Q: An arginine stands out among the mostly hydrophobic strand residues of this site on glycerophosphoryl diester phosphodiesterase from Pseudomonadota. A 94-residue minibinder is set against it.

Target sequence: MPRGLLLDTLWSGWLETALTLDCIAVVCNQDLWDGSSVTQARSAGLRLLAYTVNDEWAAQRLTALGIDGIITDRVDLFAPAAG

Starting binder: MKVREVPFEVLALKLKEVDRKLKSLSVEVRFRDENGEERTRVVELDLSREEEEVEGEGFKVTFRRGSSSSSYYIVVERLRDGEVRKKLIKLNLS

A model of the two together, with the target as the first chain:
Amino acid sequence: MPRGLLLDTLWSGWLETALTLDCIAVVCNQDLWDGSSVTQARSAGLRLLAYTVNDEWAAQRLTALGIDGIITDRVDLFAPAAG
Amino acid sequence: MKVREVPFEVLALKLKEVDRKLKSLSVEVRFRDENGEERTRVVELDLSREEEEVEGEGFKVTFRRGSSSSSYYIVVERLRDGEVRKKLIKLNLS
């Protein structure tokens, strides 16, 4: 079964470990995503997620980097408005 | 009075893909029970539906598709002693 590797830091060997475990996603603290880390994970074919994104400015930065998803406490900010 | 959080973490998201189409999503959460022990729970959602709601002891997971065919909204709620904590997993998987 595919897995997502959850990371609070980019410790040595994080990418190799994700691939060894057959992960399809990496879930990182939002501050760990930048051009370099995104490029590394995306080159390995991984989906990229960030946690915990509670600020619209942070969400915009992550979207510009190409992040595939977020985990947020701010359901009111990021869920679609009830119709 | 102490402020008590009813915290939980989304530990893993697992996707099942058949013929390049997403069929299911598994959400694994980590939380502390009332005894302070760390526990995990896995909830599996059927992505072929427009909506789905699954309820386990202390957790409720609601899935809804967005207006885009690649947008997914998963709300995970933890219910404890009348208090509710929610997290949203928002995915755009094209």
């Amino acid at each position: 079964m595919p897995r997502g590797l959850l990371l609070d830091t980019l410790w040595s060997g994080w990418l190799e470990t994700a691939l060894t475990l057959d992960c399809i996603a990496v879930v990182c603290n939002q501050d760990l995503w930048d051009g370099s880390s995104v490029t590394q994970a995306r080159s390995a074919g991984l989906r990229l997620l960030a946690y915990t994104v509670n600020d619209e400015w942070a969400a915009q930065r992550l979207t510009a980097l190409g992040i595939d998803g977020i985990i947020t406490d701010r359901v009111d900010l990021f869920a679609p408005a009830a119709g | 009075m102490k402020v008590r959080e009813v915290p939980f973490e989304v530990l893993a998201l697992k996707l099942k893909e058949v013929d390049r189409k997403l069929k299911s999503l598994s959400v694994e959460v980590r939380f502390r029970d009332e005894n302070g022990e760390e526990r995990t729970r896995v909830v599996e959602l059927d992505l072929s539906r427009e909506e789905e709601e699954v309820e386990g002891e202390g957790f409720k997971v609601t899935f809804r598709r967005g207006s885009s065919s690649s947008s997914y909204y998963i709300v995970v709620e933890r219910l404890r002693d009348g208090e509710v904590r929610k997290k949203l997993i928002k995915l755009n998987l094209s």

How do they meet?

A: Every structure and outcome here is computed, not measured. The binder's seventh strand makes backbone hydrogen bonds with target Asp68, Ile70 and Thr72, and its first strand lies alongside. The arginine, target Arg47, meets the binder's tail. Each replacement is made in the binder's parent sequence, the best design so far.

Q: K86Q replaces a seventh-strand lysine that grazes target Thr72, Asp73 and Val75. Is the mutant better, worse or tied?

A: A predicted tie, so the parent stays. Gln86 rests on target Val75, and the lost charge seems to matter little.

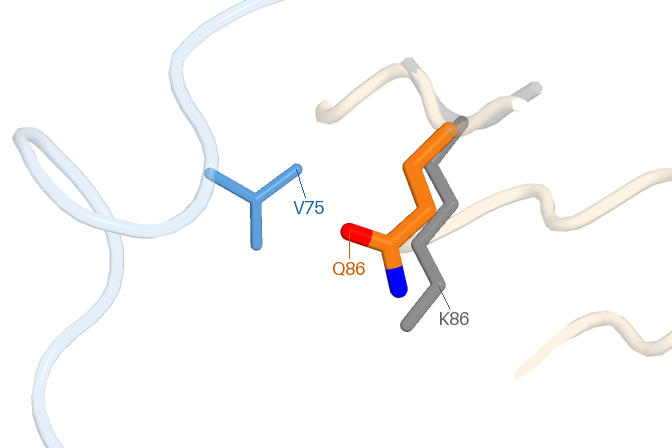
K86Q beside target Val75, with the old side chain gray, the new one orange and target residues blue. These views use one predicted model apiece and draw its polar contacts as dashes; the text goes by what most predictions agree on, which may be fewer bonds.

Q: Binder Asn92 bonds backbone to backbone with target Asp68. Is N92D at least as good as the parent?

A: It is predicted to match, and is not kept. The bond persists, as suits a contact that needs no particular side chain.

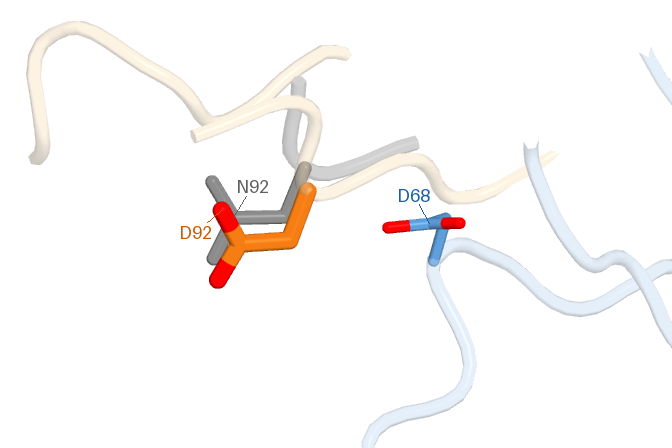
N92D beside target Asp68.

Q: Leu93, in the binder's tail loop, lies against target Arg47 and Asp68. Would L93W weaken or strengthen binding?

A: Strengthen it, by prediction, and this becomes the parent. Trp93 has the same partners, but its broad ring probably covers the long arginine side chain better.

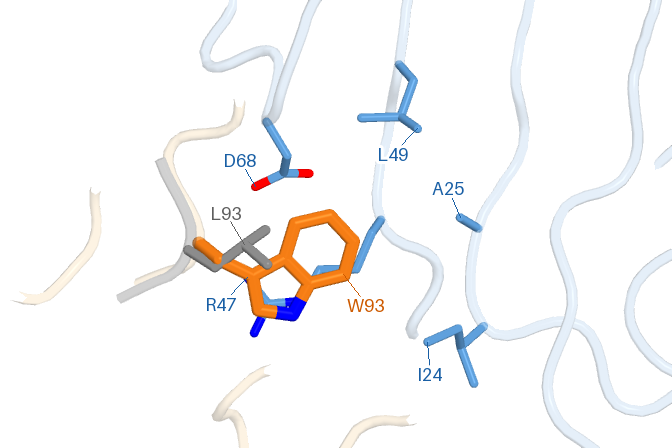
L93W among target Ile24, Arg47, Leu49 and Asp68.

Q: The binder's terminal Ser94 makes a backbone hydrogen bond to target Arg47. How would you tag S94N?

A: As a computed tie, leaving serine in place. Asn94 makes the same bond, which likely explains the indifference.

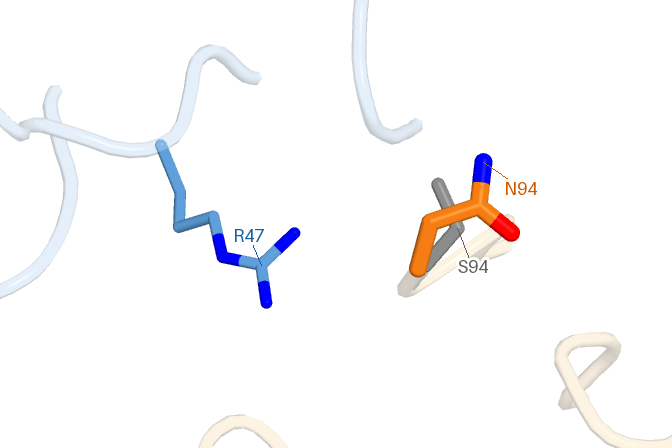
S94N beside target Arg47.

Q: Binder Leu88 pairs its backbone with target Thr72 and nestles against Thr72, Val75, Phe78 and Ala79. Does L88V hold the parent's level?

A: No, it falls short in the prediction. Val88 keeps the backbone bond but loses target Phe78 and Ala79, apparently too short to span this hydrophobic patch.

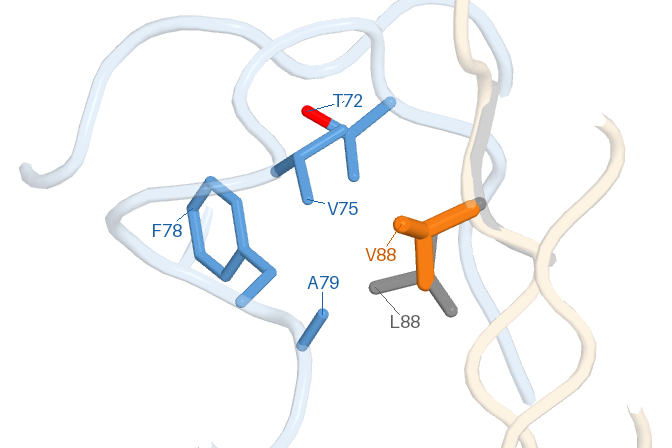
L88V with target Thr72, Val75, Phe78 and Ala79.

Q: V10I, L15F and K16L come together in the binder's first strand. Val10 brushes target Ile71, Leu15 rests on Ile24, and Lys16 skims Pro2. Would binding suffer or improve?

A: It is predicted to improve, and all three enter the parent. Ile10 still only brushes target Ile71. Phe15 keeps target Ile24 and adds a backbone bond with Pro2, while Leu16 settles on Met1. Binder Trp93 loses target Asp68. A closer hold on the target's amino terminus may help, but no single replacement can be credited.

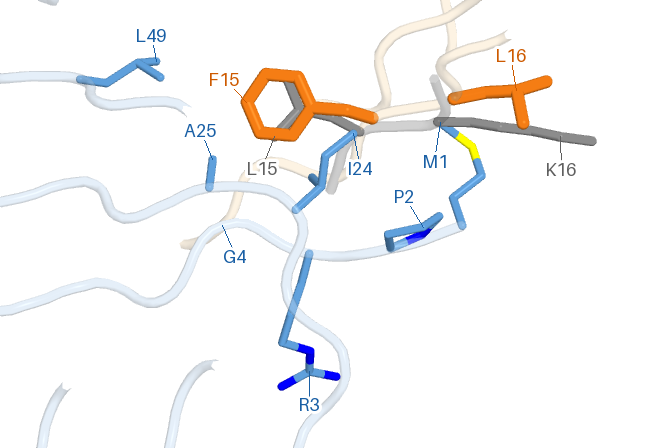
L15F and K16L near target Met1, Pro2 and Ile24.

Q: L88F alters the leucine lying on target Thr72, Val75, Phe78 and Ala79. Better, worse or tied?

A: Tied in the model, so leucine stays. Phe88 retains all those partners and the backbone bond, though binder Tyr73 loses target Ala79. The patch seems to accept either large hydrophobic side chain.

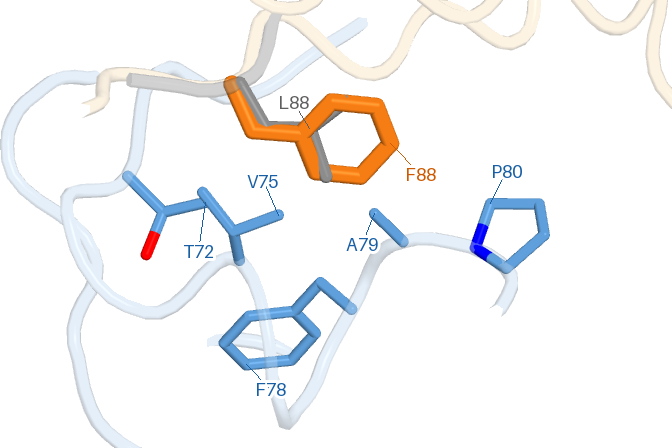
L88F with target Thr72, Val75, Phe78 and Ala79.

Q: Next are L11M, W93R and S94D together. Binder Leu11 grazes target Leu6, Trp93 now covers Ile24 and Arg47, and Ser94 bonds to Arg47. Does this mutant measure up?

A: No, predicted binding is weaker. Met11 and Asp94 keep their predecessors' contacts, but Arg93 leaves target Ile24 and hardly reaches Arg47. Swapping a ring for a positive charge beside an arginine is a plausible cause, though it is not isolated.

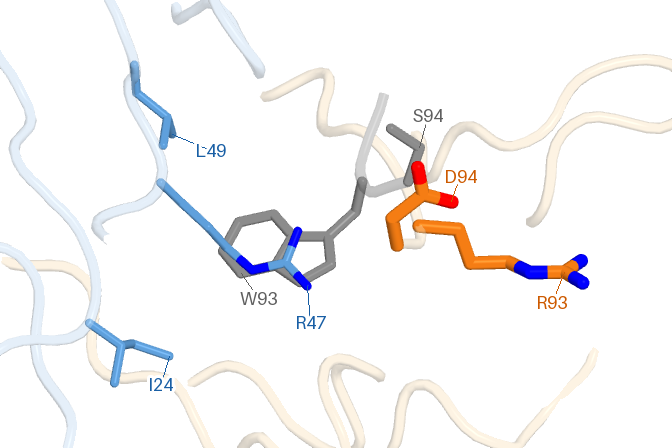
W93R and S94D near target Ile24, Arg47 and Leu49.

Q: Binder Ile10 has only a light contact with target Ile71. What would I10D do to binding?

A: Weaken it, the model says. Asp10 has no lasting contact, and binder Phe8 comes onto target Leu6 and Tyr51. Aspartate probably suits neither the nonpolar surroundings nor a strand, where its propensity is low.

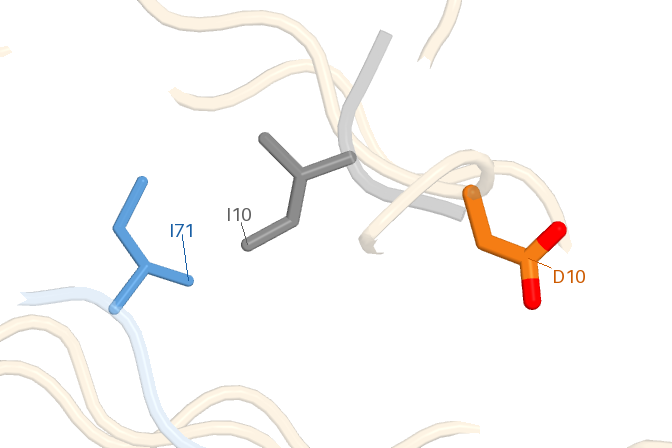
I10D near target Ile71.

Q: L88H puts histidine where leucine meets target Thr72, Val75, Phe78 and Ala79. Which tag applies?

A: Worse, by a large predicted margin. His88 holds the backbone bond, but its side chain rests only on target Val75. Since phenylalanine is tolerated, polarity is a likelier problem than bulk.

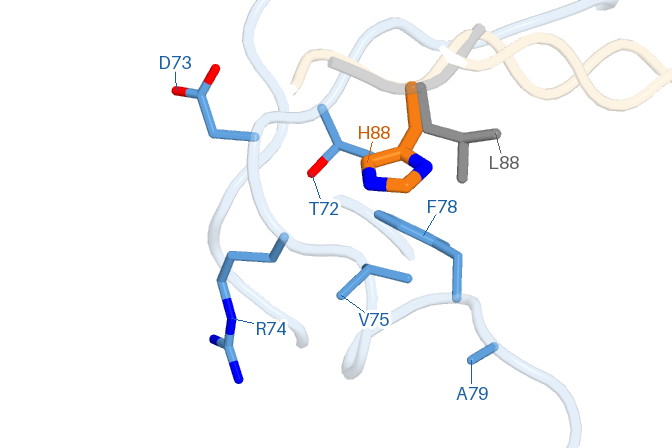
L88H with target Thr72, Val75, Phe78 and Ala79.

Q: Leu91, on the binder's seventh strand, sits against target Leu49. Is L91Y at least the parent's equal?

A: No, it is predicted to fall far short. Tyr91 still touches target Leu49, so the contacts explain little. A larger ring with a hydroxyl may fit poorly in this nonpolar spot.

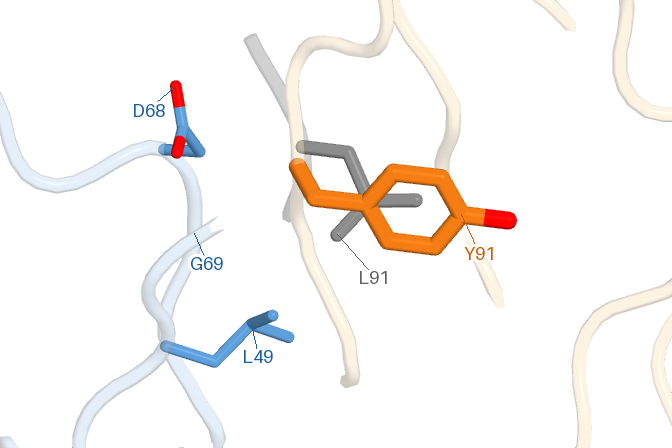
L91Y with target Leu49, Asp68 and Gly69.

Q: L88P replaces the leucine that bonds to target Thr72 and covers the neighboring helix. Would binding be better or worse?

A: Far worse by prediction, and the model cannot place the binder reliably. Proline has no backbone amide hydrogen and distorts strands, so it probably disrupts the pairing.

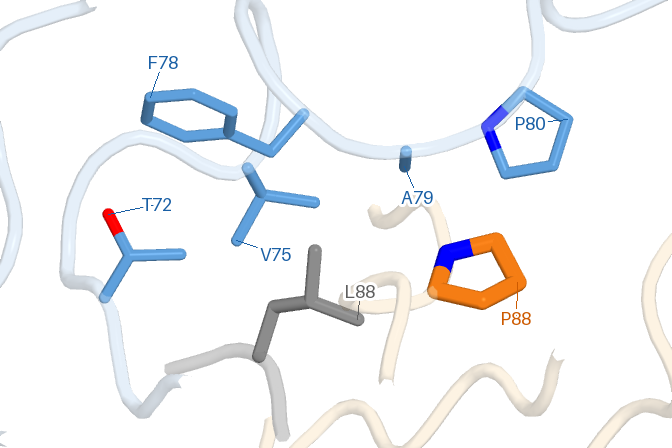
L88P laid onto the earlier design's pose, near target Thr72, Val75, Phe78 and Ala79.

Q: N92D returns on the current parent, where Asn92 still pairs with target Asp68. What is its tag?

A: A predicted tie again, and asparagine stays. The backbone bond survives, with no evident cost from having two aspartates near each other.

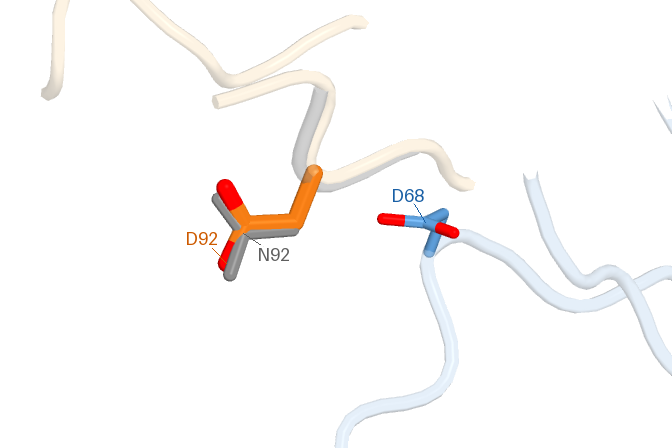
N92D beside target Asp68.

Q: W93F changes the ring lying on target Ile24 and Arg47. Does it keep pace with the parent?

A: No, it is expected to bind less well. Phe93 keeps target Arg47 and meets Leu49 and Asp68, but loses Ile24. Tryptophan's wider surface seems to matter more than aromaticity alone.

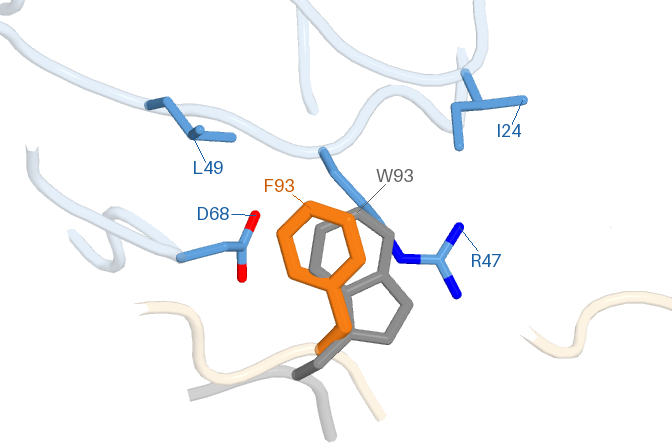
W93F among target Ile24, Arg47, Leu49 and Asp68.

Q: Glu17, on the binder's first strand, touches target Ile24 and forms a salt bridge with Arg47. Would E17R hurt or help?

A: The prediction is that it hurts. Arg17 still touches target Ile24 but brings a positive charge close to Arg47, presumably turning attraction into repulsion.

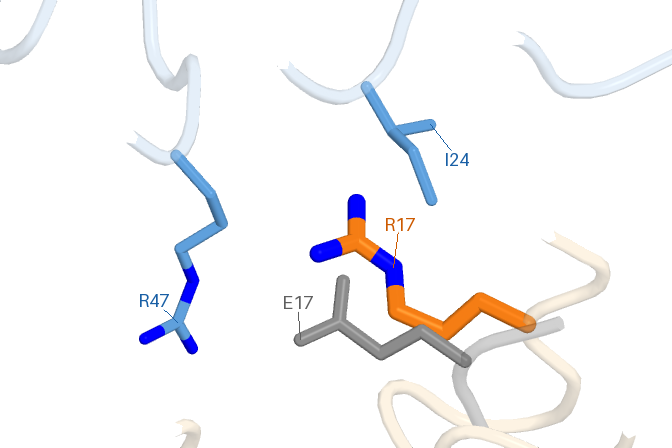
E17R with target Ile24 and Arg47.

Q: In this parent, binder Lys86 leans on target Val75. Is K86F better, worse or tied?

A: A computed tie, so lysine remains. Phe86 leans on the same valine. With glutamine also tolerated, this position looks undemanding.

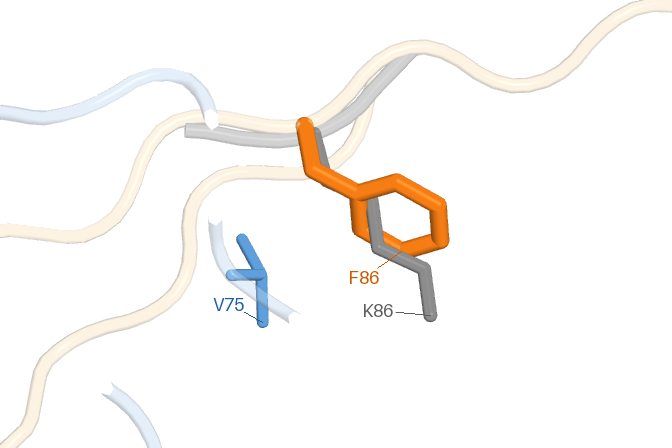
K86F beside target Val75.

Q: Consider F15I, K87R and S94D together. Binder Phe15 bonds to target Pro2 and rests on Ile24, Lys87 forms a salt bridge with Asp73, and Ser94 bonds to Arg47. Does the mutant reach the parent's standard?

A: No, it is predicted to fall below. Those contacts all persist, but Asp94 sits near the like charge of target Asp68, and binder Lys14 loses target Met1. Repulsion or the smaller side chain at 15 could contribute; their effects cannot be separated.

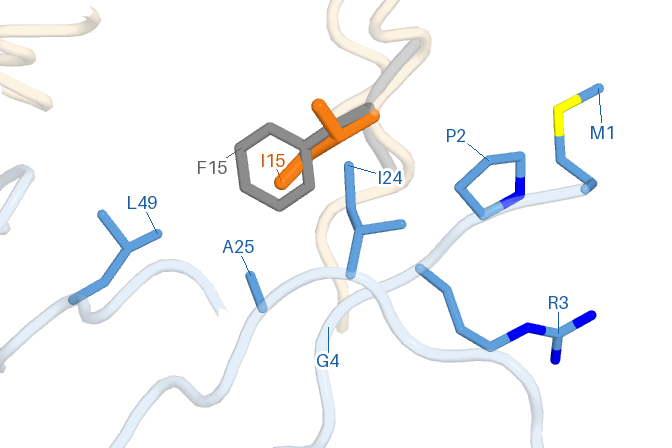
F15I near target Met1, Pro2 and Ile24.

Q: Val76, on the binder's sixth strand, has no stable contact with the target. Would V76I make binding weaker or stronger?

A: Stronger, as predicted, and this becomes the parent. Ile76 has no stable target contact either, but binder Ile10 now sits firmly on target Ile71, and Lys14 reaches target Pro2. The effect is presumably indirect, perhaps through packing within the binder.

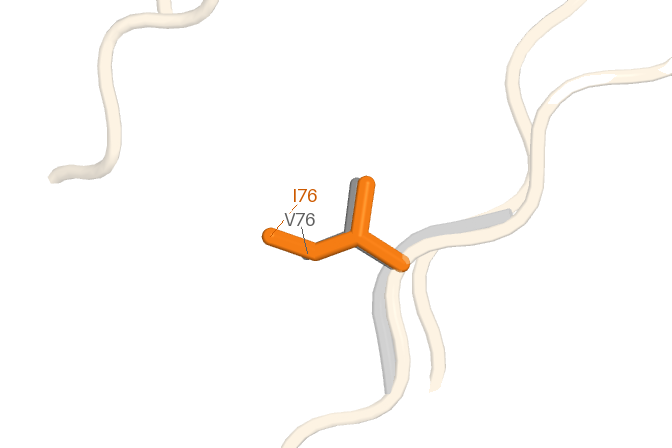
V76I, with no target residue close enough to draw.

Q: E17R comes up on this parent, where Glu17 still meets target Ile24 and pairs with Arg47. How does it rate?

A: Worse again in the prediction. Arg17 faces the like charge of target Arg47 and this time also loses Ile24. Both results suggest that the charge pairing matters.

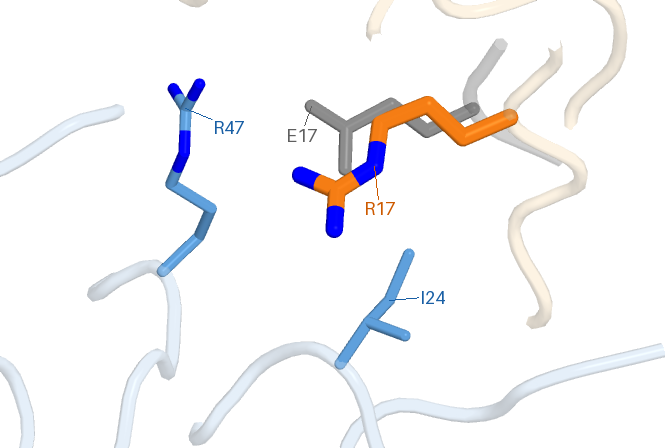
E17R with target Ile24 and Arg47.

Q: Which design comes out best overall?

A: The one carrying V10I, L15F, K16L, V76I and L93W. It is predicted to bind far better than the start, with a confidently modelled interface.

Final sequence: MKVREVPFEILALKFLEVDRKLKSLSVEVRFRDENGEERTRVVELDLSREEEEVEGEGFKVTFRRGSSSSSYYIVIERLRDGEVRKKLIKLNWS

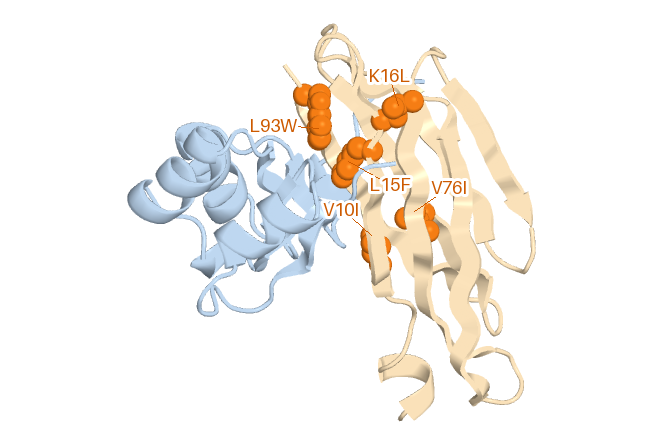
The final complex, with the target pale blue, the binder pale orange and side chains that differ from the start as orange spheres.

Q: What does this target want from a binder?

A: The predictions favor backbone pairing on two fronts: binder Leu88, Lys90 and Asn92 with target Thr72, Ile70 and Asp68, and binder Leu13 and Phe15 with target Gly4 and Pro2.

Among side chains, they favor leucine or phenylalanine at 88 for the patch around target Phe78, and leucine at 91 against target Leu49. Target Arg47 is best served by tryptophan at 93 and glutamate at 17. Binder Ile10, Phe15 and Leu16 are favored as a hydrophobic group, and isoleucine at 76 helps from outside the interface. Binder Lys87 supplies a salt bridge to target Asp73, while positions 86 and 92 tolerate change, and 94 accepts asparagine.

The predictions argue against short or polar side chains or proline at 88, tyrosine at 91, aspartate at 10, a smaller ring at 93, and arginine at 17 facing target Arg47.